# Fitting a nanobody to the loops and strands of HypC

The surface this nanobody covers on HypC, a bacterial hydrogenase maturation factor, is a largely hydrophobic patch of loops and strands. It presents a tyrosine, a phenylalanine and several aliphatic side chains, with acidic residues alongside.

The target sequence: MCLAVPGRILSITGDDPLMRLGRVDFGGILKEINLAYTPEAEVGDHVLVHVGFAITVIDEAEAEKVFSHLRELGELDELTEAEG

The starting nanobody: EVQLVESGGGLVQPGGSLRLSCAASGFTFDEAMMSWVRQAPGKGLEWVATISDYIPKIDYVDSVKGRFTISRDNAKKSLYLQMNSLRAEDTAVYYCAAVIPTDYYSGDADYYRGQGTLVTVSS

Predicted starting complex, target first:
């Protein structure tokens, strides 16, 4: 069972649309995320992230609902442990 | 070794249709996110469409929605793009591309792009 966590794209690097990396904000925690599976994503978009990849673009309302649910379950602790 | 070989490009009048094909080898095709990207004369690369089975996804850039259909045949290790209602703005070299994850935990992937096939839409 894989956890997908919403985050907001703050910046994107890469010239090729399929070789882009995004700096993603997960409620104050910043991580570099591979955007190859979301070539349609733009700066400011919300994405669901599984481990090192963004897997889909979601709207702000969906992102808020998912984040709120994860906070209630204590699932956001996994983001702080993902440094390894 | 990875190979991606595009075919099916050519000269067509506005409103016409073409079907592009891409033959793939050298990787686990079923696990790859396959895409078409294009480059119009004097411009940068533009993403056109993506299809992935492992993380199910089919999506298109807005300018081609309703006109282009991406598909794949995993048994033949082939990617397709059906292009209908072609416009002059669709003139470009079209490239088949693959994103091949090397490790899901690290977020690392390999990226490959073929040599391209030229599509010219002209009156």
């Amino acid at each position: 069972m894989c956890l997908a966590v919403p985050g907001r794209i703050l910046s994107i690097t890469g010239d090729d649309p399929l070789m882009r990396l995004g700096r993603v904000d997960f409620g104050g925690i910043l991580k570099e995320i591979n955007l190859a599976y979301t070539p349609e994503a733009e700066v400011g978009d919300h994405v669901l992230v599984h481990v090192g990849f963004a897997i889909t673009v979601i709207d702000e309302a969906e992102a808020e609902k998912v984040f709120s649910h994860l906070r209630e379950l204590g699932e956001l602790d996994e983001l702080t442990e993902a440094e390894g | 070794e990875v190979q991606l070989v595009e075919s099916g490009g050519g000269l067509v009048q506005p409103g016409g249709s073409l079907r592009l094909s891409c033959a793939a080898s050298g990787f686990t095709f079923d696990e790859a996110m396959m895409s078409w990207v294009r480059q119009a004369p004097g411009k940068g690369l533009e993403w056109v469409a993506t299809i992935s089975d492992y993380i199910p996804k089919i999506d298109y850039v807005d300018s081609v929605k309703g006109r282009f259909t991406i598909s794949r045949d995993n048994a033949k290790k082939s990617l397709y793009l059906q292009m209908n209602s072609l416009r002059a703005e669709d003139t470009a070299v079209y490239y088949c591309a693959a994103v091949i994850p090397t490790d899901y935990y690290s977020g690392d992937a390999d990226y490959y792009r073929g040599q391209g096939t030229l599509v010219t839409v002209s009156s």

All structures and outcomes here come from computation, so "better" and "worse" reflect predictions rather than measured affinities. Residues are numbered sequentially along each chain, not by an antibody scheme.

At the start, the binder's CDR1 and CDR2 gather around target Tyr37, and binder Lys57 forms a salt bridge with target Glu40. CDR3 stretches from target Val51 and Phe53 to Leu18 and Met19. The framework joins in too, with Leu45 and Trp47 against target Pro17 and Arg113 paired with target Asp16. Each trial edits the best design so far, called the reference.

## CDR1 and CDR3 on the hydrophobic patch

Trial 1 makes M33L in CDR1, and the predicted interface is plausibly more stable. Methionine lies against target Ala36 and Tyr37, while leucine keeps only the Tyr37 contact. The contacts alone don't explain the gain, though a less flexible side chain may cost less to settle against the ring. Leu33 is carried forward.

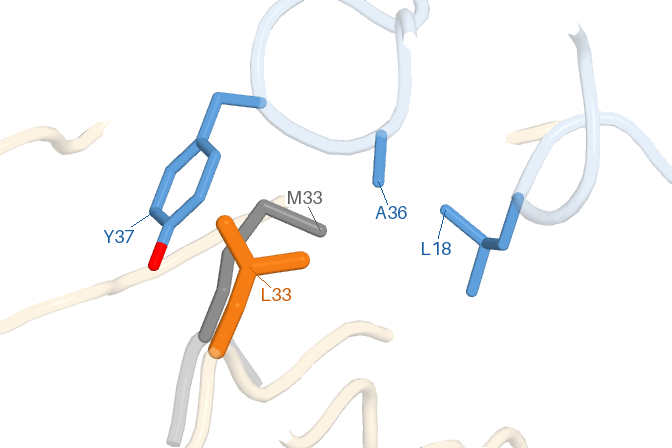
M33L beside target Leu18, Ala36 and Tyr37, with the old side chain in gray, the new one in orange and target residues in blue. Dashes in these pictures mark polar contacts in a single prediction; the description keeps to bonds found in a majority of the models.

Once trial 2 introduces P101I/A109Y/Y111M in CDR3, the nanobody is predicted to bind more tightly. Ile101 meets target Tyr37 and Phe53, as proline does. Where Ala109 only grazes the surface, Tyr109 rests on target Asn34, Ala36 and Phe53 and hydrogen-bonds to the Leu18 backbone. Met111 still covers target Leu18 and Met19 but gives up tyrosine's hydrogen bond to Asn34.

Elsewhere, binder Ser52 gains a hydrogen bond to target Tyr37, while binder Tyr104 and Gly107 lose backbone hydrogen bonds. Filling the space at 109 is an appealing explanation, but the edits arrive together and share the credit. All three enter the reference.

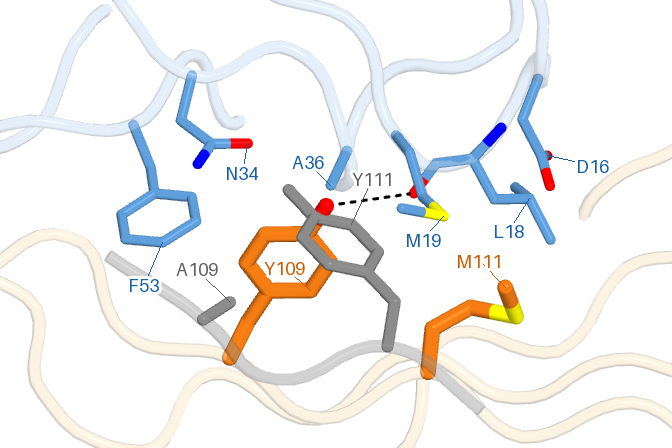
A109Y and Y111M among target Leu18, Met19, Asn34, Ala36 and Phe53.

## Around the target's Tyr37 loop

The takeaway for trial 3, E31N/K57I, is that predicted binding deteriorates sharply. In the reference, CDR1's Glu31 hardly reaches target Tyr37, but CDR2's Lys57 hydrogen-bonds to the backbone of target Tyr37 and Ile55 and pairs with Glu40. The variant cannot be placed reliably on HypC. Isoleucine's side chain can make none of those polar contacts, so K57I is the likelier cause, though it is not isolated.

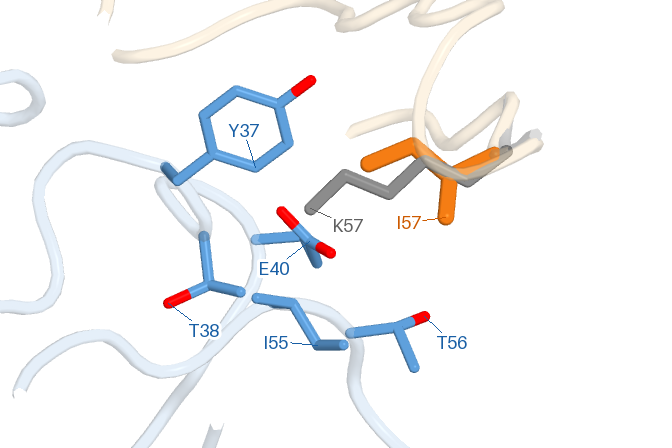
K57I laid onto the reference pose, near target Tyr37, Glu40 and Ile55.

After S35T/S52G/Y105G in trial 4, the modelled interface is plausibly much less stable. Thr35 in CDR1 sits more fully against target Leu18 than serine does. However, Gly52 in CDR2 loses the hydrogen bond to target Tyr37, and Gly105 in CDR3 gives up most of tyrosine's contact with target Val51. Neighboring binder Tyr104 also lets go of target His50 and Val51. The glycines may loosen their loops as well as remove contacts.

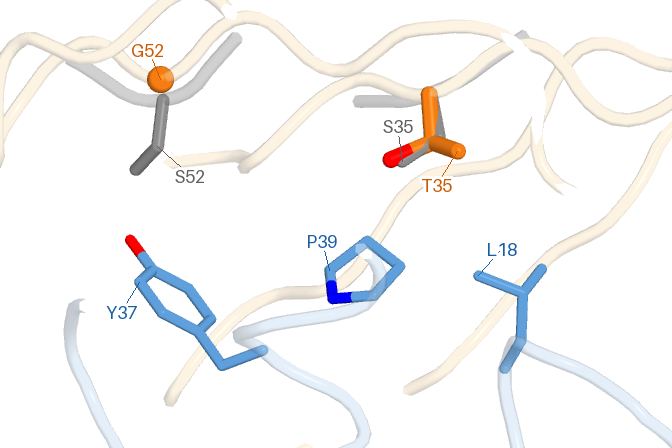
S35T and S52G with target Leu18, Tyr37 and Pro39.

With D59E in trial 5, the nanobody is expected to bind about as tightly as before. Both versions of this CDR2 residue touch target Glu40, holding one negative charge near another. An extra methylene leaves that arrangement intact, and the reference keeps Asp59.

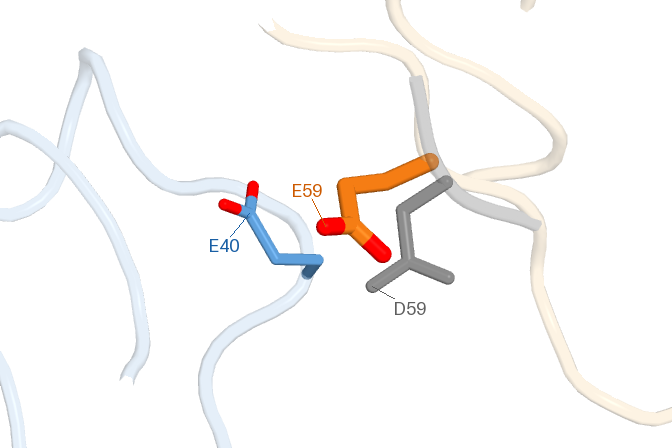
D59E next to target Glu40.

For L33R in trial 6, the verdict is a steep fall in predicted binding. Leu33 nestles against target Tyr37 and Pro39, whereas the arginine variant has no dependable binding pose. A long, charged side chain probably fits poorly against these rings, where it would have to shed water.

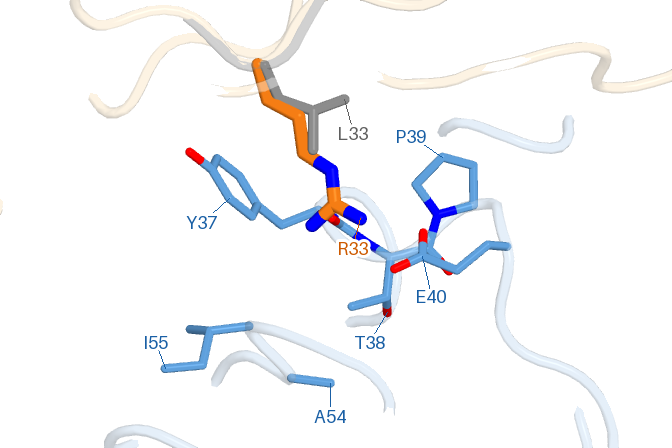
L33R overlaid on the reference pose, with target Tyr37, Pro39, Glu40 and Ile55.

## The aromatic surface at target Tyr37 and Phe53

Trial 7 combines I55V/I101F/D108R, and the computed interface is plausibly far less stable. In the reference, binder Ile55 in CDR2 touches target Tyr37 and the target's own Ile55. In CDR3, Ile101 spans target Tyr37 and Phe53, and Asp108 just brushes Phe53. The edits shorten the first side chain, enlarge the second and reverse the charge of the third. No trustworthy complex emerges to show which matters most.

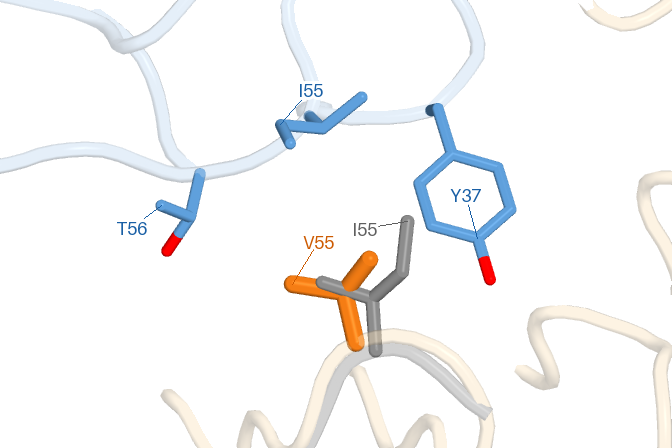
I55V placed on the reference pose, beside target Tyr37, Ile55 and Thr56.

Once I101Y/Y109W is introduced in trial 8, the nanobody becomes a much weaker binder in the prediction. Binder Ile101 and Tyr109 both lean on target Phe53, so enlarging both may crowd CDR3. Tryptophan also lacks the hydroxyl with which tyrosine can bond to the target's Leu18 backbone. The variant's pose is too uncertain to confirm either idea.

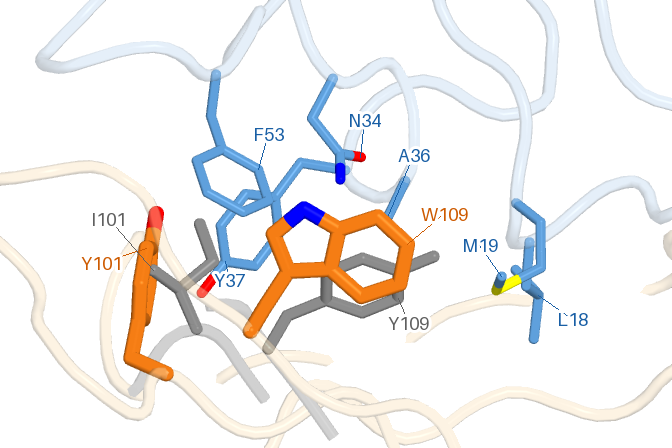
I101Y and Y109W with target Leu18, Asn34, Tyr37 and Phe53.

The result for S35Y/I55R/Y105W, trial 9, is that expected binding drops heavily. Binder Ser35 lightly touches target Leu18 and Pro39, binder Ile55 makes hydrophobic contact around target Tyr37, and binder Tyr105 covers target Val51. Every replacement is larger, and one adds a charge. Crowding is a reasonable guess, but the variant yields no credible pose to inspect.

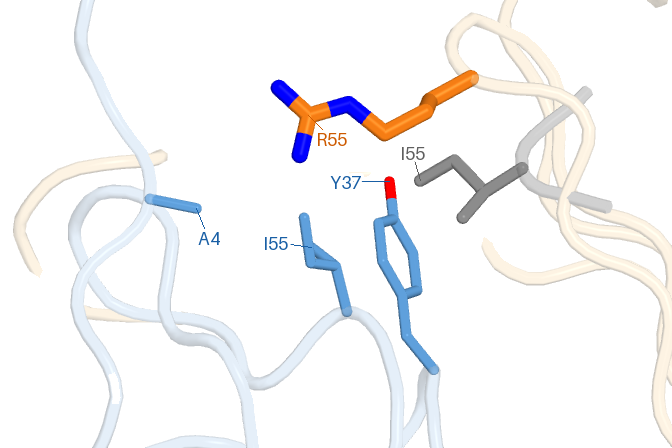
Binder edit I55R near target Ala4, Tyr37 and Ile55.

## Hydrogen bonds and packing across the CDRs

The predicted interface after K57R, in trial 10, is plausibly much less stable. Arginine retains lysine's hydrogen bonds to the backbone of target Tyr37 and Ile55, along with the salt bridge to Glu40. What changes is the packing: binder residues 57 and 55 both lose theirs against target Tyr37, and CDR3's Val99 and Tyr104 come away from target Leu18 and Val51, respectively. The broader guanidinium group may preserve the polar contacts only by shifting the rest of the binder.

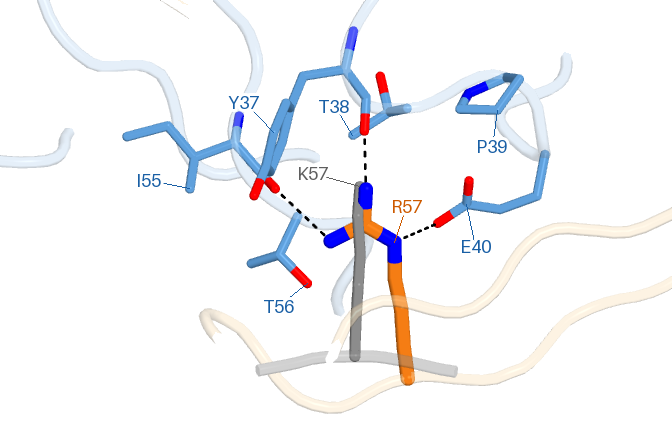
K57R with target Tyr37, Pro39, Glu40 and Ile55.

With Y109A/M111Y in trial 11, the nanobody is modelled as a weaker binder. This restores two starting residues while keeping Ile101. Hydrogen bonds from binder Tyr111 and Gly107 to target Asn34 return, but Ala109 cannot replace tyrosine's packing or its bond to the target's Leu18 backbone. Binder Ser52 also loses its bond to target Tyr37. Tyr109 and Met111 therefore appear useful as a pair, and both stay.

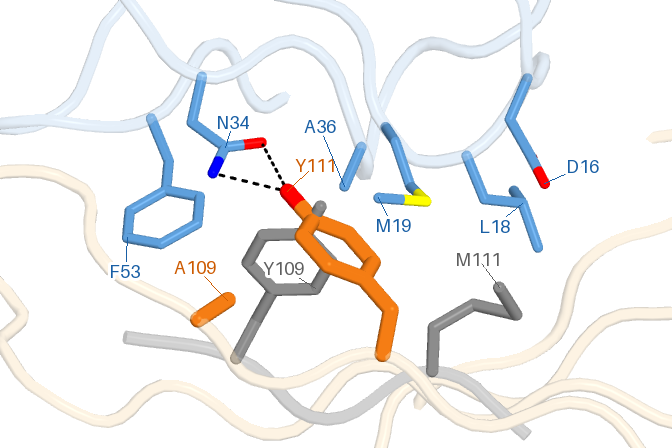
Y109A and M111Y among target Leu18, Met19, Asn34 and Phe53.

Here's the takeaway for S52R in trial 12: predicted binding declines. Serine hydrogen-bonds to target Tyr37, while arginine bonds to that residue's backbone and adds a salt bridge to Glu40. Binder Tyr54 gains contact with Tyr37 too. Against that, binder Ile55 loses its packing on target Tyr37 and Ile55, and binder Leu33 leaves target Pro39. The new charge pair apparently fails to pay for the disturbed hydrophobic fit.

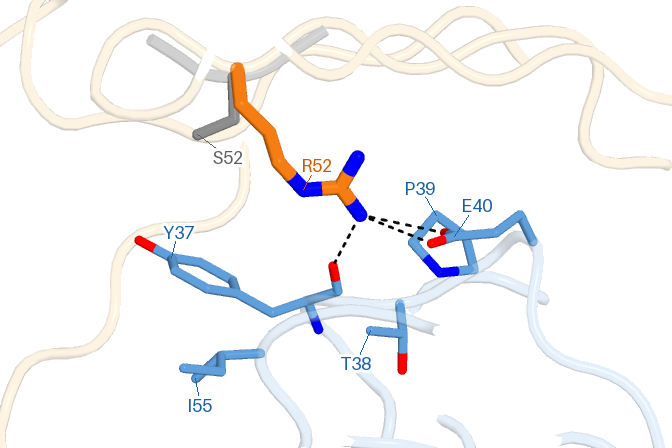
S52R beside target Tyr37, Pro39, Glu40 and Ile55.

After L33F in trial 13, the computed interface is plausibly far less stable. Leucine's fit against target Tyr37 and Pro39 gives way to a complex with no well-defined arrangement. Since leucine outperforms methionine, arginine and phenylalanine here, the site seems to select for compact shape as well as hydrophobicity.

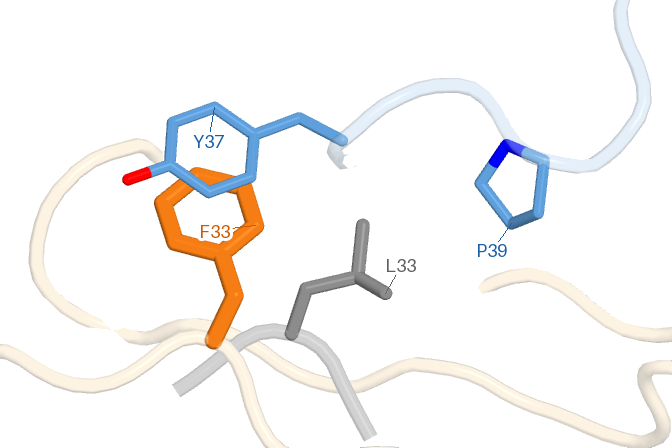
L33F with target Tyr37 and Pro39.

Once trial 14 introduces S52D/D59E in CDR2, the nanobody is expected to bind more tightly. Asp52 keeps a hydrogen bond to target Tyr37 and now packs against it too, while Glu59 stays close to the like charge of target Glu40. Binder Ile55 gains target Thr56, although binder Leu33 and Lys57 lose packing on target Pro39 and Tyr37, respectively.

Because D59E alone changes little, Asp52 probably drives the gain, perhaps as a short, strong hydrogen-bond acceptor. Cooperation between the edits remains possible, and both join the reference.

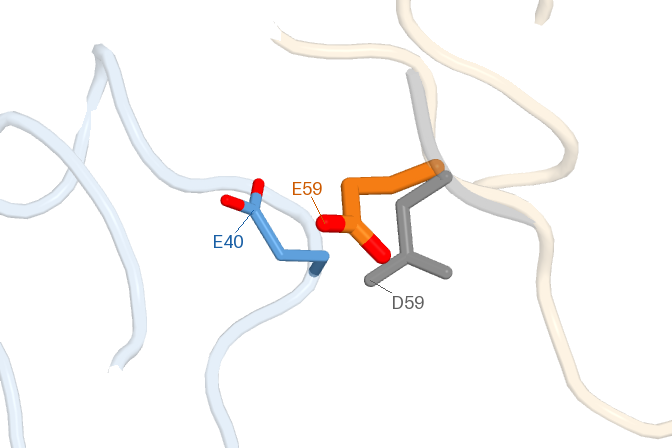
D59E and target Glu40.

## CDR3 and CDR2, from target Leu18 to Phe53

For V99N/D108A in trial 15, the upshot is that predicted binding deteriorates severely. In the reference's CDR3, Val99 sits against target Leu18 and Ala36, while Asp108 makes only glancing contact with Phe53. The variant finds no convincing pose. Putting a polar amide into a hydrophobic contact looks the more costly edit, although Asp108 could matter to the loop's shape.

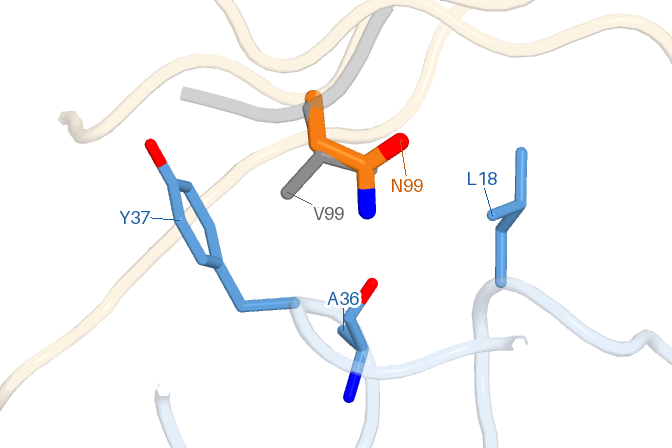
V99N superimposed on the reference pose, near target Leu18, Ala36 and Tyr37.

Trial 16 makes K57R/E59N/I101Y, leaving a modelled interface that is plausibly much less stable. Asn59 would remove the like charge beside target Glu40, but any benefit is hidden in a variant that cannot be positioned with confidence. K57R is already damaging on its own in trial 10, and Tyr101 may be too bulky for isoleucine's place against target Tyr37 and Phe53.

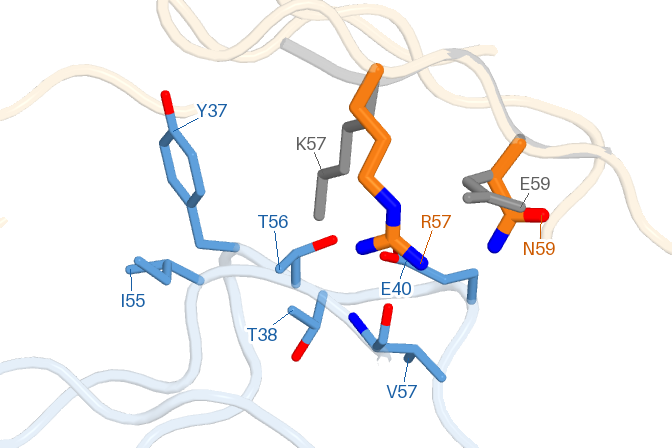
K57R and E59N laid onto the reference pose, with target Tyr37, Glu40 and Ile55.

With D108L/M111F in trial 17, the nanobody becomes a weaker binder by prediction. Leu108 only skims target Phe53, as aspartate does, and Phe111 retains methionine's contacts with target Leu18 and Met19. The losses lie nearby, where binder Val99 no longer packs against Leu18 and binder Tyr109 loses its bond to that residue's backbone. A rigid ring at 111 may displace its neighbors, though the two edits are not separated.

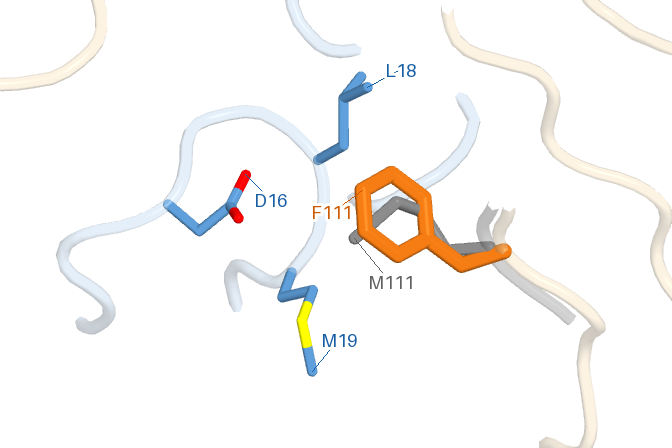
M111F beside target Asp16, Leu18 and Met19.

The takeaway for A97V, trial 18, is a large loss of expected binding. Ala97, at the base of CDR3, scarcely touches target Leu18, and the valine variant has no reliable pose. So slight a contact doesn't explain the result. A branched side chain may disturb the nanobody's own packing beneath the loop.

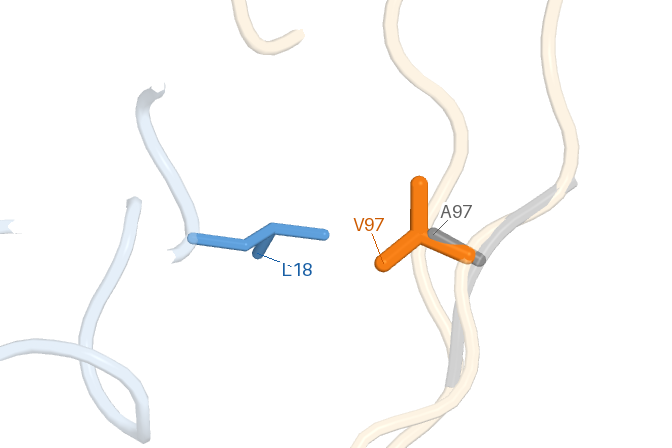
A97V overlaid on the reference pose, next to target Leu18.

After I101W in trial 19, the predicted interface is plausibly far less stable. Isoleucine fits against target Tyr37 and Phe53, whereas tryptophan leaves the binding geometry unresolved. This single edit supports what the combinations containing Phe101 or Tyr101 only suggest: there seems to be too little room here for an aromatic ring.

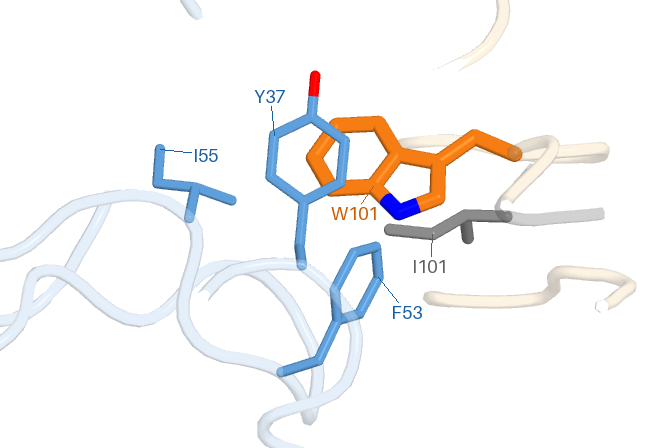
I101W with target Tyr37, Phe53 and Ile55.

## What this surface of HypC wants

The best design is the one from trial 14, carrying M33L/S52D/D59E/P101I/A109Y/Y111M. Its predicted binding is far better than the starting nanobody's, and its interface is modelled with confidence.

Its sequence: EVQLVESGGGLVQPGGSLRLSCAASGFTFDEALMSWVRQAPGKGLEWVATIDDYIPKIEYVDSVKGRFTISRDNAKKSLYLQMNSLRAEDTAVYYCAAVIITDYYSGDYDMYRGQGTLVTVSS

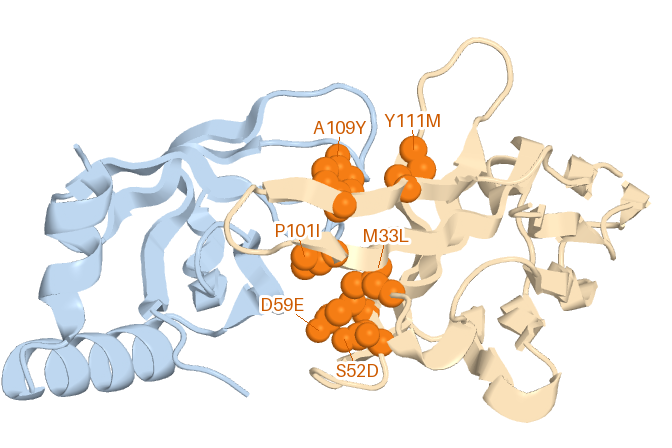
The whole final complex, with the target in pale blue, the binder in pale orange and side chains that differ from the start as orange spheres.

The predictions favor a close fit around target Tyr37, built from medium-sized aliphatic side chains at binder positions 33, 55 and 101 and a short hydrogen-bonding residue, best seen with aspartate, at 52. They favor lysine specifically at binder position 57, where it reaches both the target backbone and Glu40. Aspartate and glutamate do about equally well at binder position 59.

Along CDR3, they favor Tyr109 paired with flexible Met111, covering the target from Phe53 to Leu18 and Met19. A small Ala97 and a hydrophobic Val99 accompany them. The best design also keeps binder Tyr104 and Tyr105 against target Val51, along with framework contacts that these trials leave untested.

The predictions argue against aromatic bulk at binder positions 33 and 101, arginine at 33, 52 and 57, and valine at 97. Combined edits also caution against replacing contacting side chains with glycine or putting polar groups into hydrophobic contacts. On this surface, a salt bridge, whether new or preserved, does not appear to make up for lost packing around target Tyr37.